The surface to be covered is a long stripe down one helix of UbiK, an accessory factor in bacterial ubiquinone biosynthesis. Leucines run along its middle, with polar and charged side chains at its edges.

The target sequence is: MINDNLLRNLGDQLGRFISDAGAREDMQKSLNTIVQTAFARLDLVTREQFDAQLETLERTRAQLAELEAEVGRLQQQLAELERATE

Our starting point is a 94-residue minibinder: SLLKRAADTISRARRLKEVLPGSEEVDAMLEIGAKFFKKTVELTTKLEGILFPGSKRVRELTELLKIVEAMSPQELYESGKYIEIAKRFEKIMN

Predicted complex (target, then binder):
């Protein structure tokens, strides 16, 4: 019963992280590894510790995605200024 | 990779500074680019630490992060050390 609920929750969260993590294959494989590792260690990790880990993972992934967008905007600003100095 | 893009951003802004010395906009781009570079190393190390705790990659990234954190943004872009750091980062991640 408890293991079945945890497996269902992990599958849902893996689907969310895979979708949010984007197309990078090694990140998708890493998320799968996290889920399978969590299954193997369910009796060693409290639900609160597991939930905190997944929240941290999602926040970190989101910060990287935002940073990528910020770098892109800076690169556009640079390109405009570079053209102005030709 | 994101770090390579941040390094390229810093290098391009450094070249602009040679053409536009005293430009506050170019100085801001250098500062922001260096902050993005440092944040990329930080967040990548954090993410890898969650995904692969205790791995060799995480240990190597942690050492690189210590080097990056020891430098202010200005020290990073003025020294040119971000170039070598980016090469080391790419080697670790590939």
């Amino acid at each position: 019963m408890i293991n079945d609920n945890l497996l269902r929750n992990l599958g849902d969260q893996l689907g969310r992280f895979i979708s949010d993590a984007g197309a990078r294959e090694d990140m998708q494989k890493s998320l799968n590894t996290i889920v399978q590792t969590a299954f193997a260690r369910l009796d060693l990790v409290t639900r609160e510790q597991f939930d905190a880990q997944l929240e941290t993972l999602e926040r970190t992934r989101a910060q990287l995605a935002e940073l990528e967008a910020e770098v892109g905007r800076l690169q556009q600003q640079l390109a405009e200024l570079e053209r102005a100095t030709e | 990779s994101l770090l390579k893009r941040a390094a390229d951003t810093i290098s391009r802004a450094r070249r602009l500074k040679e053409v536009l010395p005293g430009s506050e906009e170019v100085d801001a781009m250098l500062e922001i680019g260096a902050k993005f570079f440092k944040k990329t190393v930080e967040l990548t190390t954090k993410l890898e630490g969650i995904l692969f705790p205790g791995s060799k990659r995480v240990r190597e990234l942690t050492e690189l992060l210590k080097i990056v954190e020891a430098m202010s943004p200005q020290e990073l872009y003025e020294s040119g050390k971000y170039i070598e750091i980016a090469k080391r980062f790419e080697k670790i991640m590939n």

All structures and binding outcomes here are computed predictions, not measurements.

The binder lays two helices along the stripe. Its first helix and the following loop cover target residues Leu67 to Thr85, and its second runs back from target Leu81 to Thr56. Every mutation is in the binder, and each mutant is built on and compared with the reference, the best design so far.

## Positions 12, 25 and 43

We begin with Arg12 to Val, Glu25 to Asp and Leu43 to Phe, and predicted binding is greatly reduced. In the reference, Arg12 forms a salt bridge with target Glu82, Glu25 hydrogen-bonds to target Gln77, and Leu43 rests on target Gln63 and Leu64. Valine cannot make that salt bridge, but the mutant has no reliable pose, so we cannot assign blame.

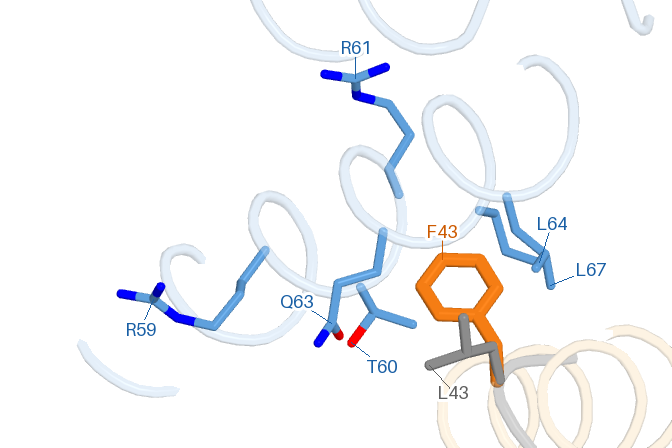
Leu43 to Phe, overlaid on the reference pose near target Gln63 and Leu64, with the old side chain gray, the new one orange and target residues blue. The close-ups each come from a single predicted structure, whose polar contacts are dashed; the text goes by what most predictions agree on, which may be fewer bonds.

## Position 43

Leu43 to Gln, alone, gives a poorer predicted binder. Glutamine keeps both target neighbours and adds a hydrogen bond to target Gln63. That bond apparently does not repay the cost of placing a polar amide against target Leu64.

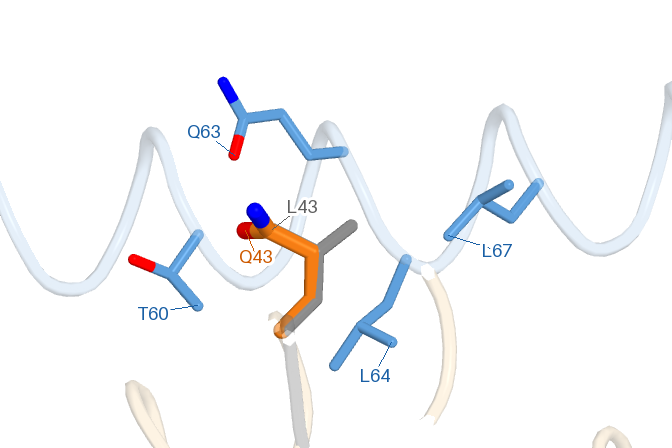
Leu43 to Gln beside target Gln63 and Leu64, with the old binder overlaid on the new pose.

## Positions 19, 26 and 29

With Val19 to Ser, Val26 to Leu and Met29 to Ser, the model finds binding far less likely. The valines only graze the target, whereas Met29, on the second helix, reaches target Leu74, Gln77, Leu78 and Leu81. A small, polar serine would probably leave that patch uncovered, though no dependable complex emerges to check this.

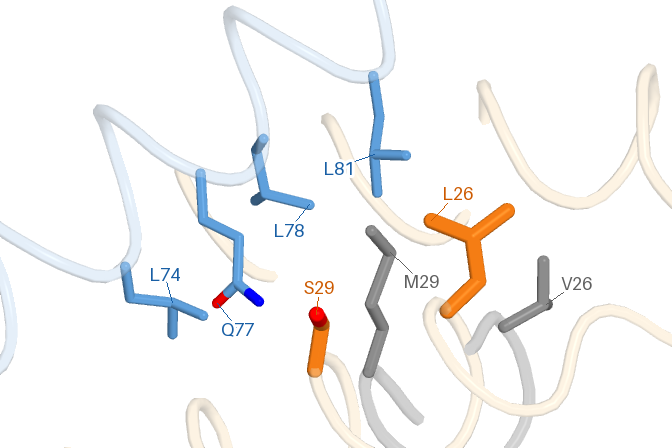
Met29 to Ser and Val26 to Leu, with target Leu74, Gln77, Leu78 and Leu81.

## Positions 16, 20 and 29

Leu16 to Pro, Leu20 to Gln and Met29 to Ile are together expected to hurt badly. All three original residues touch target Leu81, and the model cannot place the mutant with confidence. Proline may disrupt the first helix, glutamine makes the loop more polar, and isoleucine lacks methionine's reach. Any of these could matter.

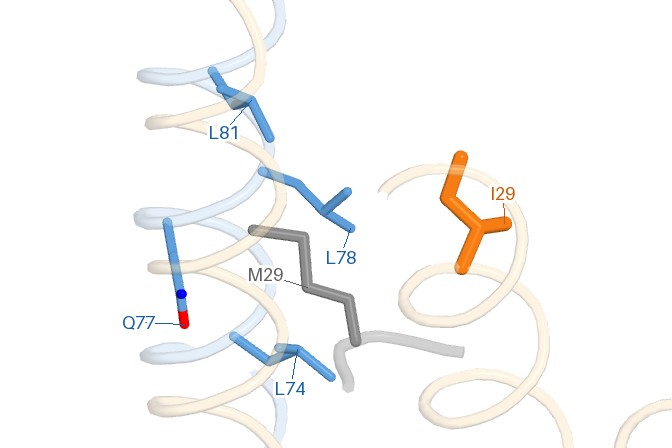
Met29 to Ile, overlaid on the reference pose near target Leu74, Leu78 and Leu81.

## Positions 16, 25 and 46

Next come Leu16 to Trp, Glu25 to Asp and Lys46 to Val, making a much poorer predicted binder with an uncertain pose. Tryptophan may crowd target Leu81 and Glu82, where Leu16 sits. The shorter aspartate and valine may fall short of target Gln77 and Thr60, respectively.

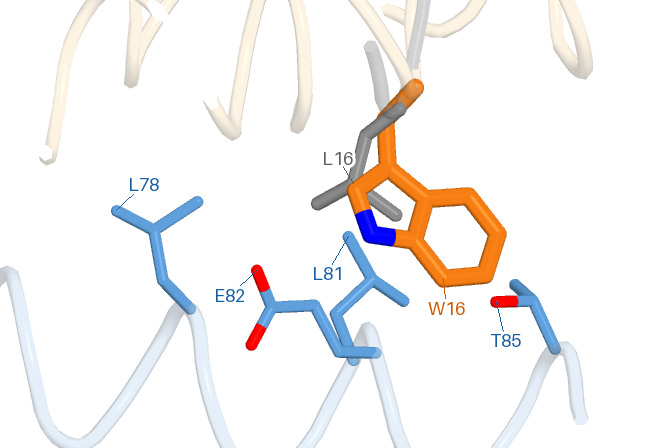
Leu16 to Trp, overlaid on the reference pose near target Leu81 and Glu82.

## Position 43 again

Leu43 to Thr sharply reduces predicted binding. Threonine still touches target Leu64 but no longer reaches Gln63. Nearby, binder Phe36 loses target Leu67, and binder Leu47 loses target Leu64. Taken with the glutamine mutant, this suggests that position 43 needs both leucine's length and its nonpolar character.

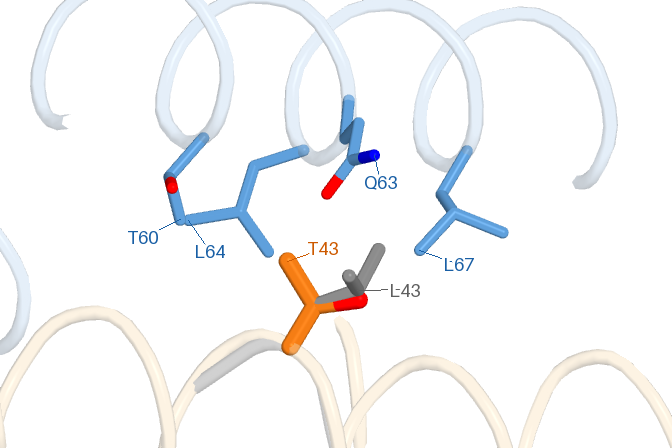
Leu43 to Thr near target Gln63, Leu64 and Leu67, with the old binder overlaid on the new pose.

## Position 47

Leu47 to Glu improves predicted binding, and this mutant becomes the reference. The leucine lies against target Thr60 and Leu64. Glutamate gives up Thr60, keeps Leu64 and forms a salt bridge with target Arg61. A charge probably suits this spot because the target offers an opposite one right beside the hydrophobic stripe.

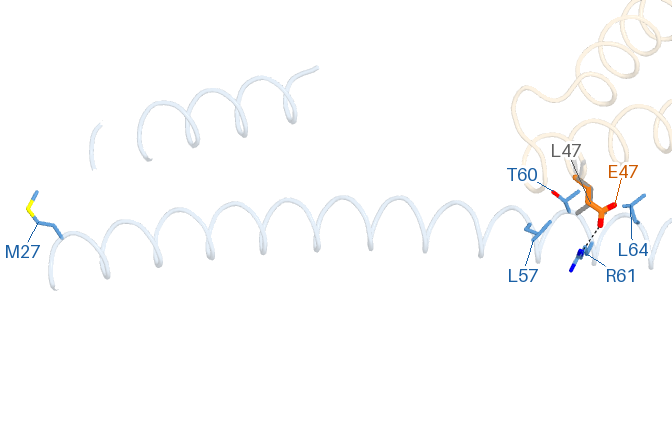
Leu47 to Glu, with target Thr60, Arg61 and Leu64.

## Position 33

Gly33 to Tyr makes binding far less likely, by the model. The glycine, on the second helix, just brushes target Leu74, and the mutant yields no trustworthy pose. There may be no room for a ring, either against the target or within the binder's own fold.

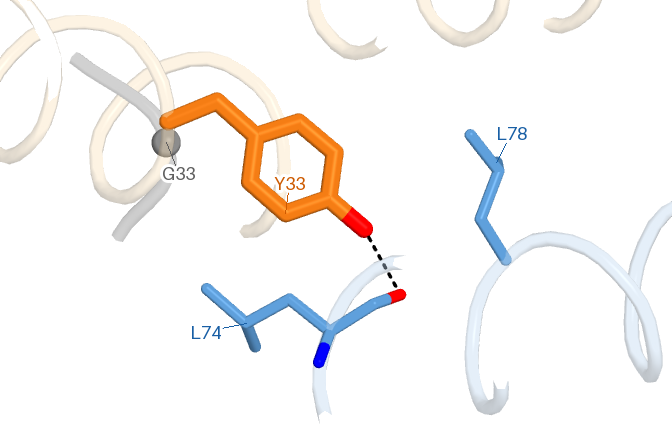
Gly33 to Tyr, with target Leu74 and Leu78.

## Positions 32, 44 and 50

Ile32 to Thr, Thr44 to Ile and Ile50 to Leu give a better predicted binder, and all three join Glu47 in the new reference. Before and after, position 32 only skims target Leu74, and position 44 target Leu64. Leu50 keeps the contacts with target Thr56 and Leu57 and adds Gln53. Extending the covered surface may help, but no mutant isolates that change.

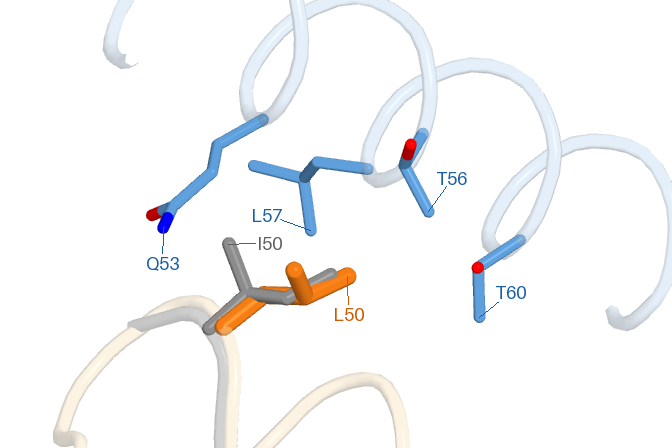
Ile50 to Leu, with target Gln53, Thr56 and Leu57.

## Position 9

Thr9 to Leu, on the first helix, is expected to hurt. Threonine sits on target Leu74 and Leu78. Leucine keeps Leu74 but trades Leu78 for Val71 and Gln75, while binder residues 16, 25 and 32 gain contacts. The contacts alone do not explain the loss; perhaps the larger side chain shifts how the helices sit.

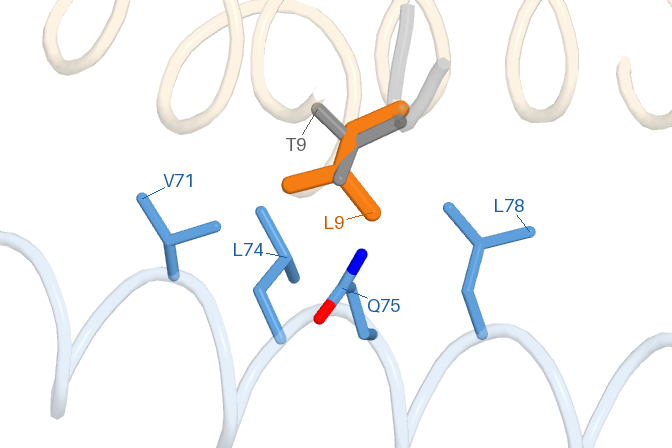
Thr9 to Leu, with target Val71, Leu74, Gln75 and Leu78.

## Positions 5, 20 and 50

Combining Arg5 to Leu, Leu20 to Phe and Leu50 to Lys, we get a far poorer predicted binder. Leu5 still touches target Val71 and has a backbone hydrogen bond to Gln75, but arginine's salt bridge with target Glu68 is gone. Phe20 keeps leucine's partners. Lys50 holds only target Thr56, and binder Glu47 slips off target Leu64. New hydrogen bonds from binder Asp8 and Thr9 to target Gln75 evidently do not compensate.

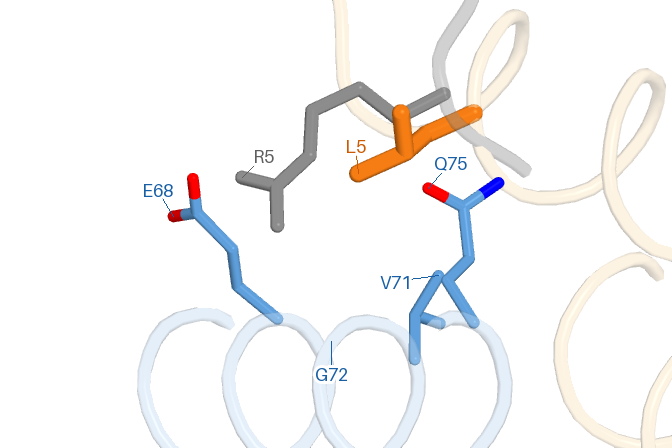
Arg5 to Leu, with target Glu68, Val71 and Gln75.

## Positions 2, 5 and 12

Leu2 to Phe, Arg5 to Ile and Arg12 to Gln strongly reduce predicted binding. Phe2 retains target Leu67, Glu68 and Val71, while Ile5 hardly reaches the target. Gln12 stays on target Leu78, but its salt bridge with Glu82 becomes a hydrogen bond. Binder Thr9 also shifts from target Leu78 toward Gln75. Losing both of the first helix's salt bridges is a plausible cause.

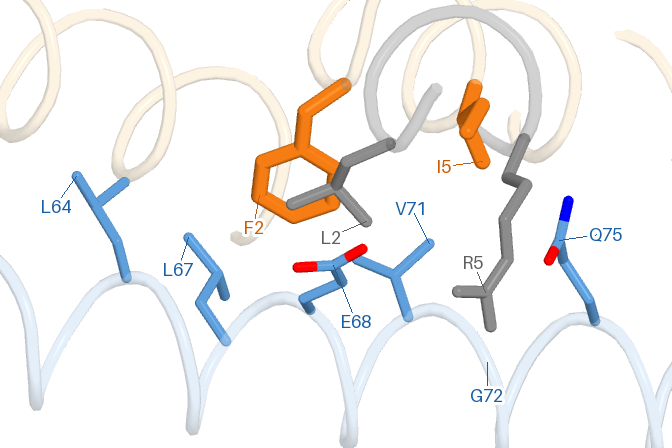
Leu2 to Phe and Arg5 to Ile, with target Leu67, Glu68, Val71 and Gln75.

## Position 20

Leu20 to Tyr leaves predicted binding essentially unchanged, so the reference keeps leucine. Both side chains lie against target Leu81 and Thr85. This loop position, at the end of the interface, seems to have room for a ring without profiting from it.

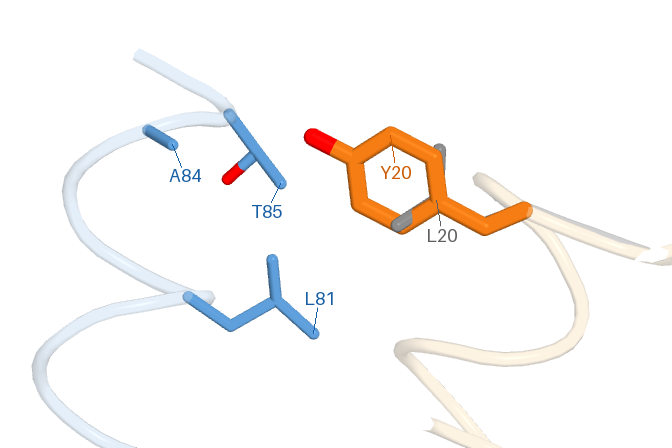
Leu20 to Tyr, with target Leu81, Ala84 and Thr85.

## Positions 26, 39 and 50

Val26 to Tyr, Lys39 to Leu and Leu50 to Asn are expected to hurt greatly. Tyrosine adds bulk near target Leu81, leucine replaces a lysine lying on target Leu67, and asparagine brings a polar group to target Leu57. Without a credible pose, we cannot separate these effects.

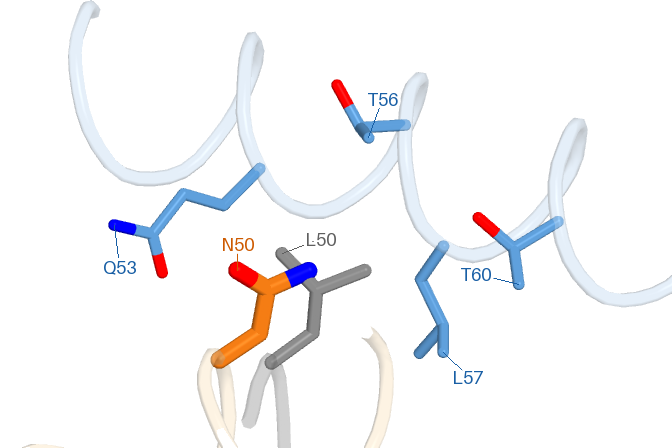
Leu50 to Asn, overlaid on the reference pose near target Gln53, Thr56 and Leu57.

## Positions 12, 13 and 40

After Arg12 to Trp, Ala13 to Gln and Thr40 to Lys, the binder is much less likely to bind, by the model, and its placement is uncertain. Tryptophan cannot pair with the charge of target Glu82. Ala13 and Thr40 lightly touch target Leu78 and Leu67, respectively, so longer polar replacements may crowd the stripe.

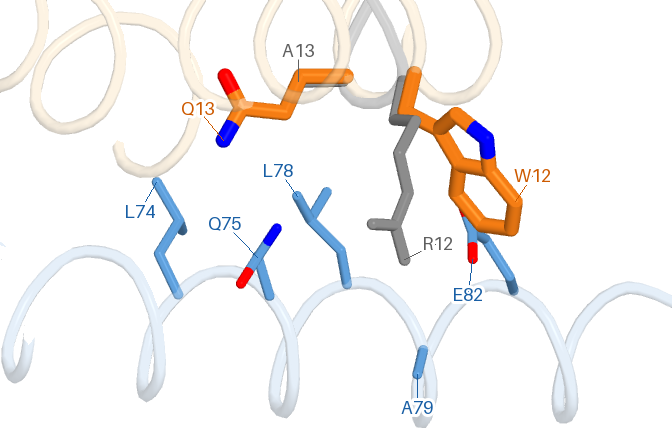
Arg12 to Trp and Ala13 to Gln, overlaid on the reference pose near target Leu78 and Glu82.

## Positions 36, 44 and 47

Phe36 to Leu, Ile44 to Val and Glu47 to Ile make a much poorer predicted binder. Leu36 keeps target Leu67, Glu70 and Val71 but misses Leu74, and Val44 has no stable target contact. Ile47 touches target Leu57, Thr60, Arg61 and Leu64, yet forms no salt bridge. Its broader contact does not rescue the combination.

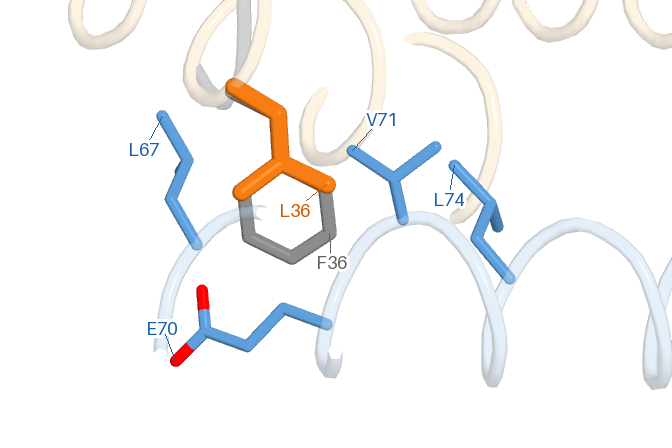
Phe36 to Leu, with target Leu67, Glu70, Val71 and Leu74.

## What the target wants

The best design carries Ile32 to Thr, Thr44 to Ile, Leu47 to Glu and Ile50 to Leu. It is a far better predicted binder than the start, with a confidently modelled interface.

Its sequence is: SLLKRAADTISRARRLKEVLPGSEEVDAMLETGAKFFKKTVELITKEEGLLFPGSKRVRELTELLKIVEAMSPQELYESGKYIEIAKRFEKIMN

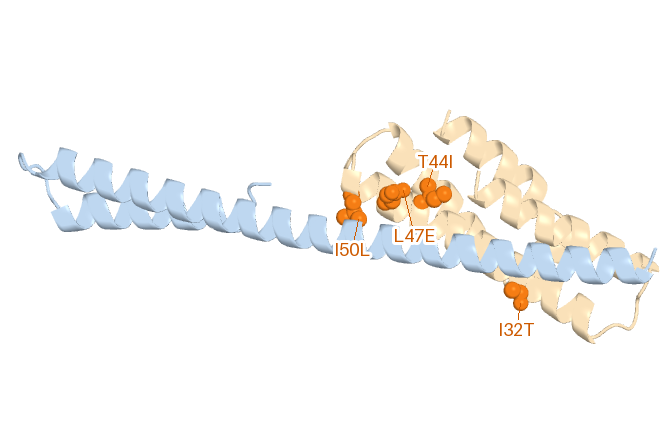
The whole final complex, with the target pale blue, the binder pale orange and the side chains that differ from the start as orange spheres.

The predictions favor a nonpolar cover for the target's leucine stripe, supplied by binder Leu2, Leu16, Met29, Phe36, Leu43 and Leu50. Along the edges they favor complementary charges: binder Glu47 for target Arg61, and binder Arg5 and Arg12 for target Glu68 and Glu82. The evidence is most direct for Leu43 and Glu47, since the others change only in combinations.

Fit seems to matter more than added contacts. The model prefers threonine to leucine at binder position 9 and glycine to tyrosine at 33, while position 20 accepts leucine or tyrosine. It argues against polar or shorter side chains at 43, extra bulk where the binder already lies close to the stripe, and giving up the salt bridges.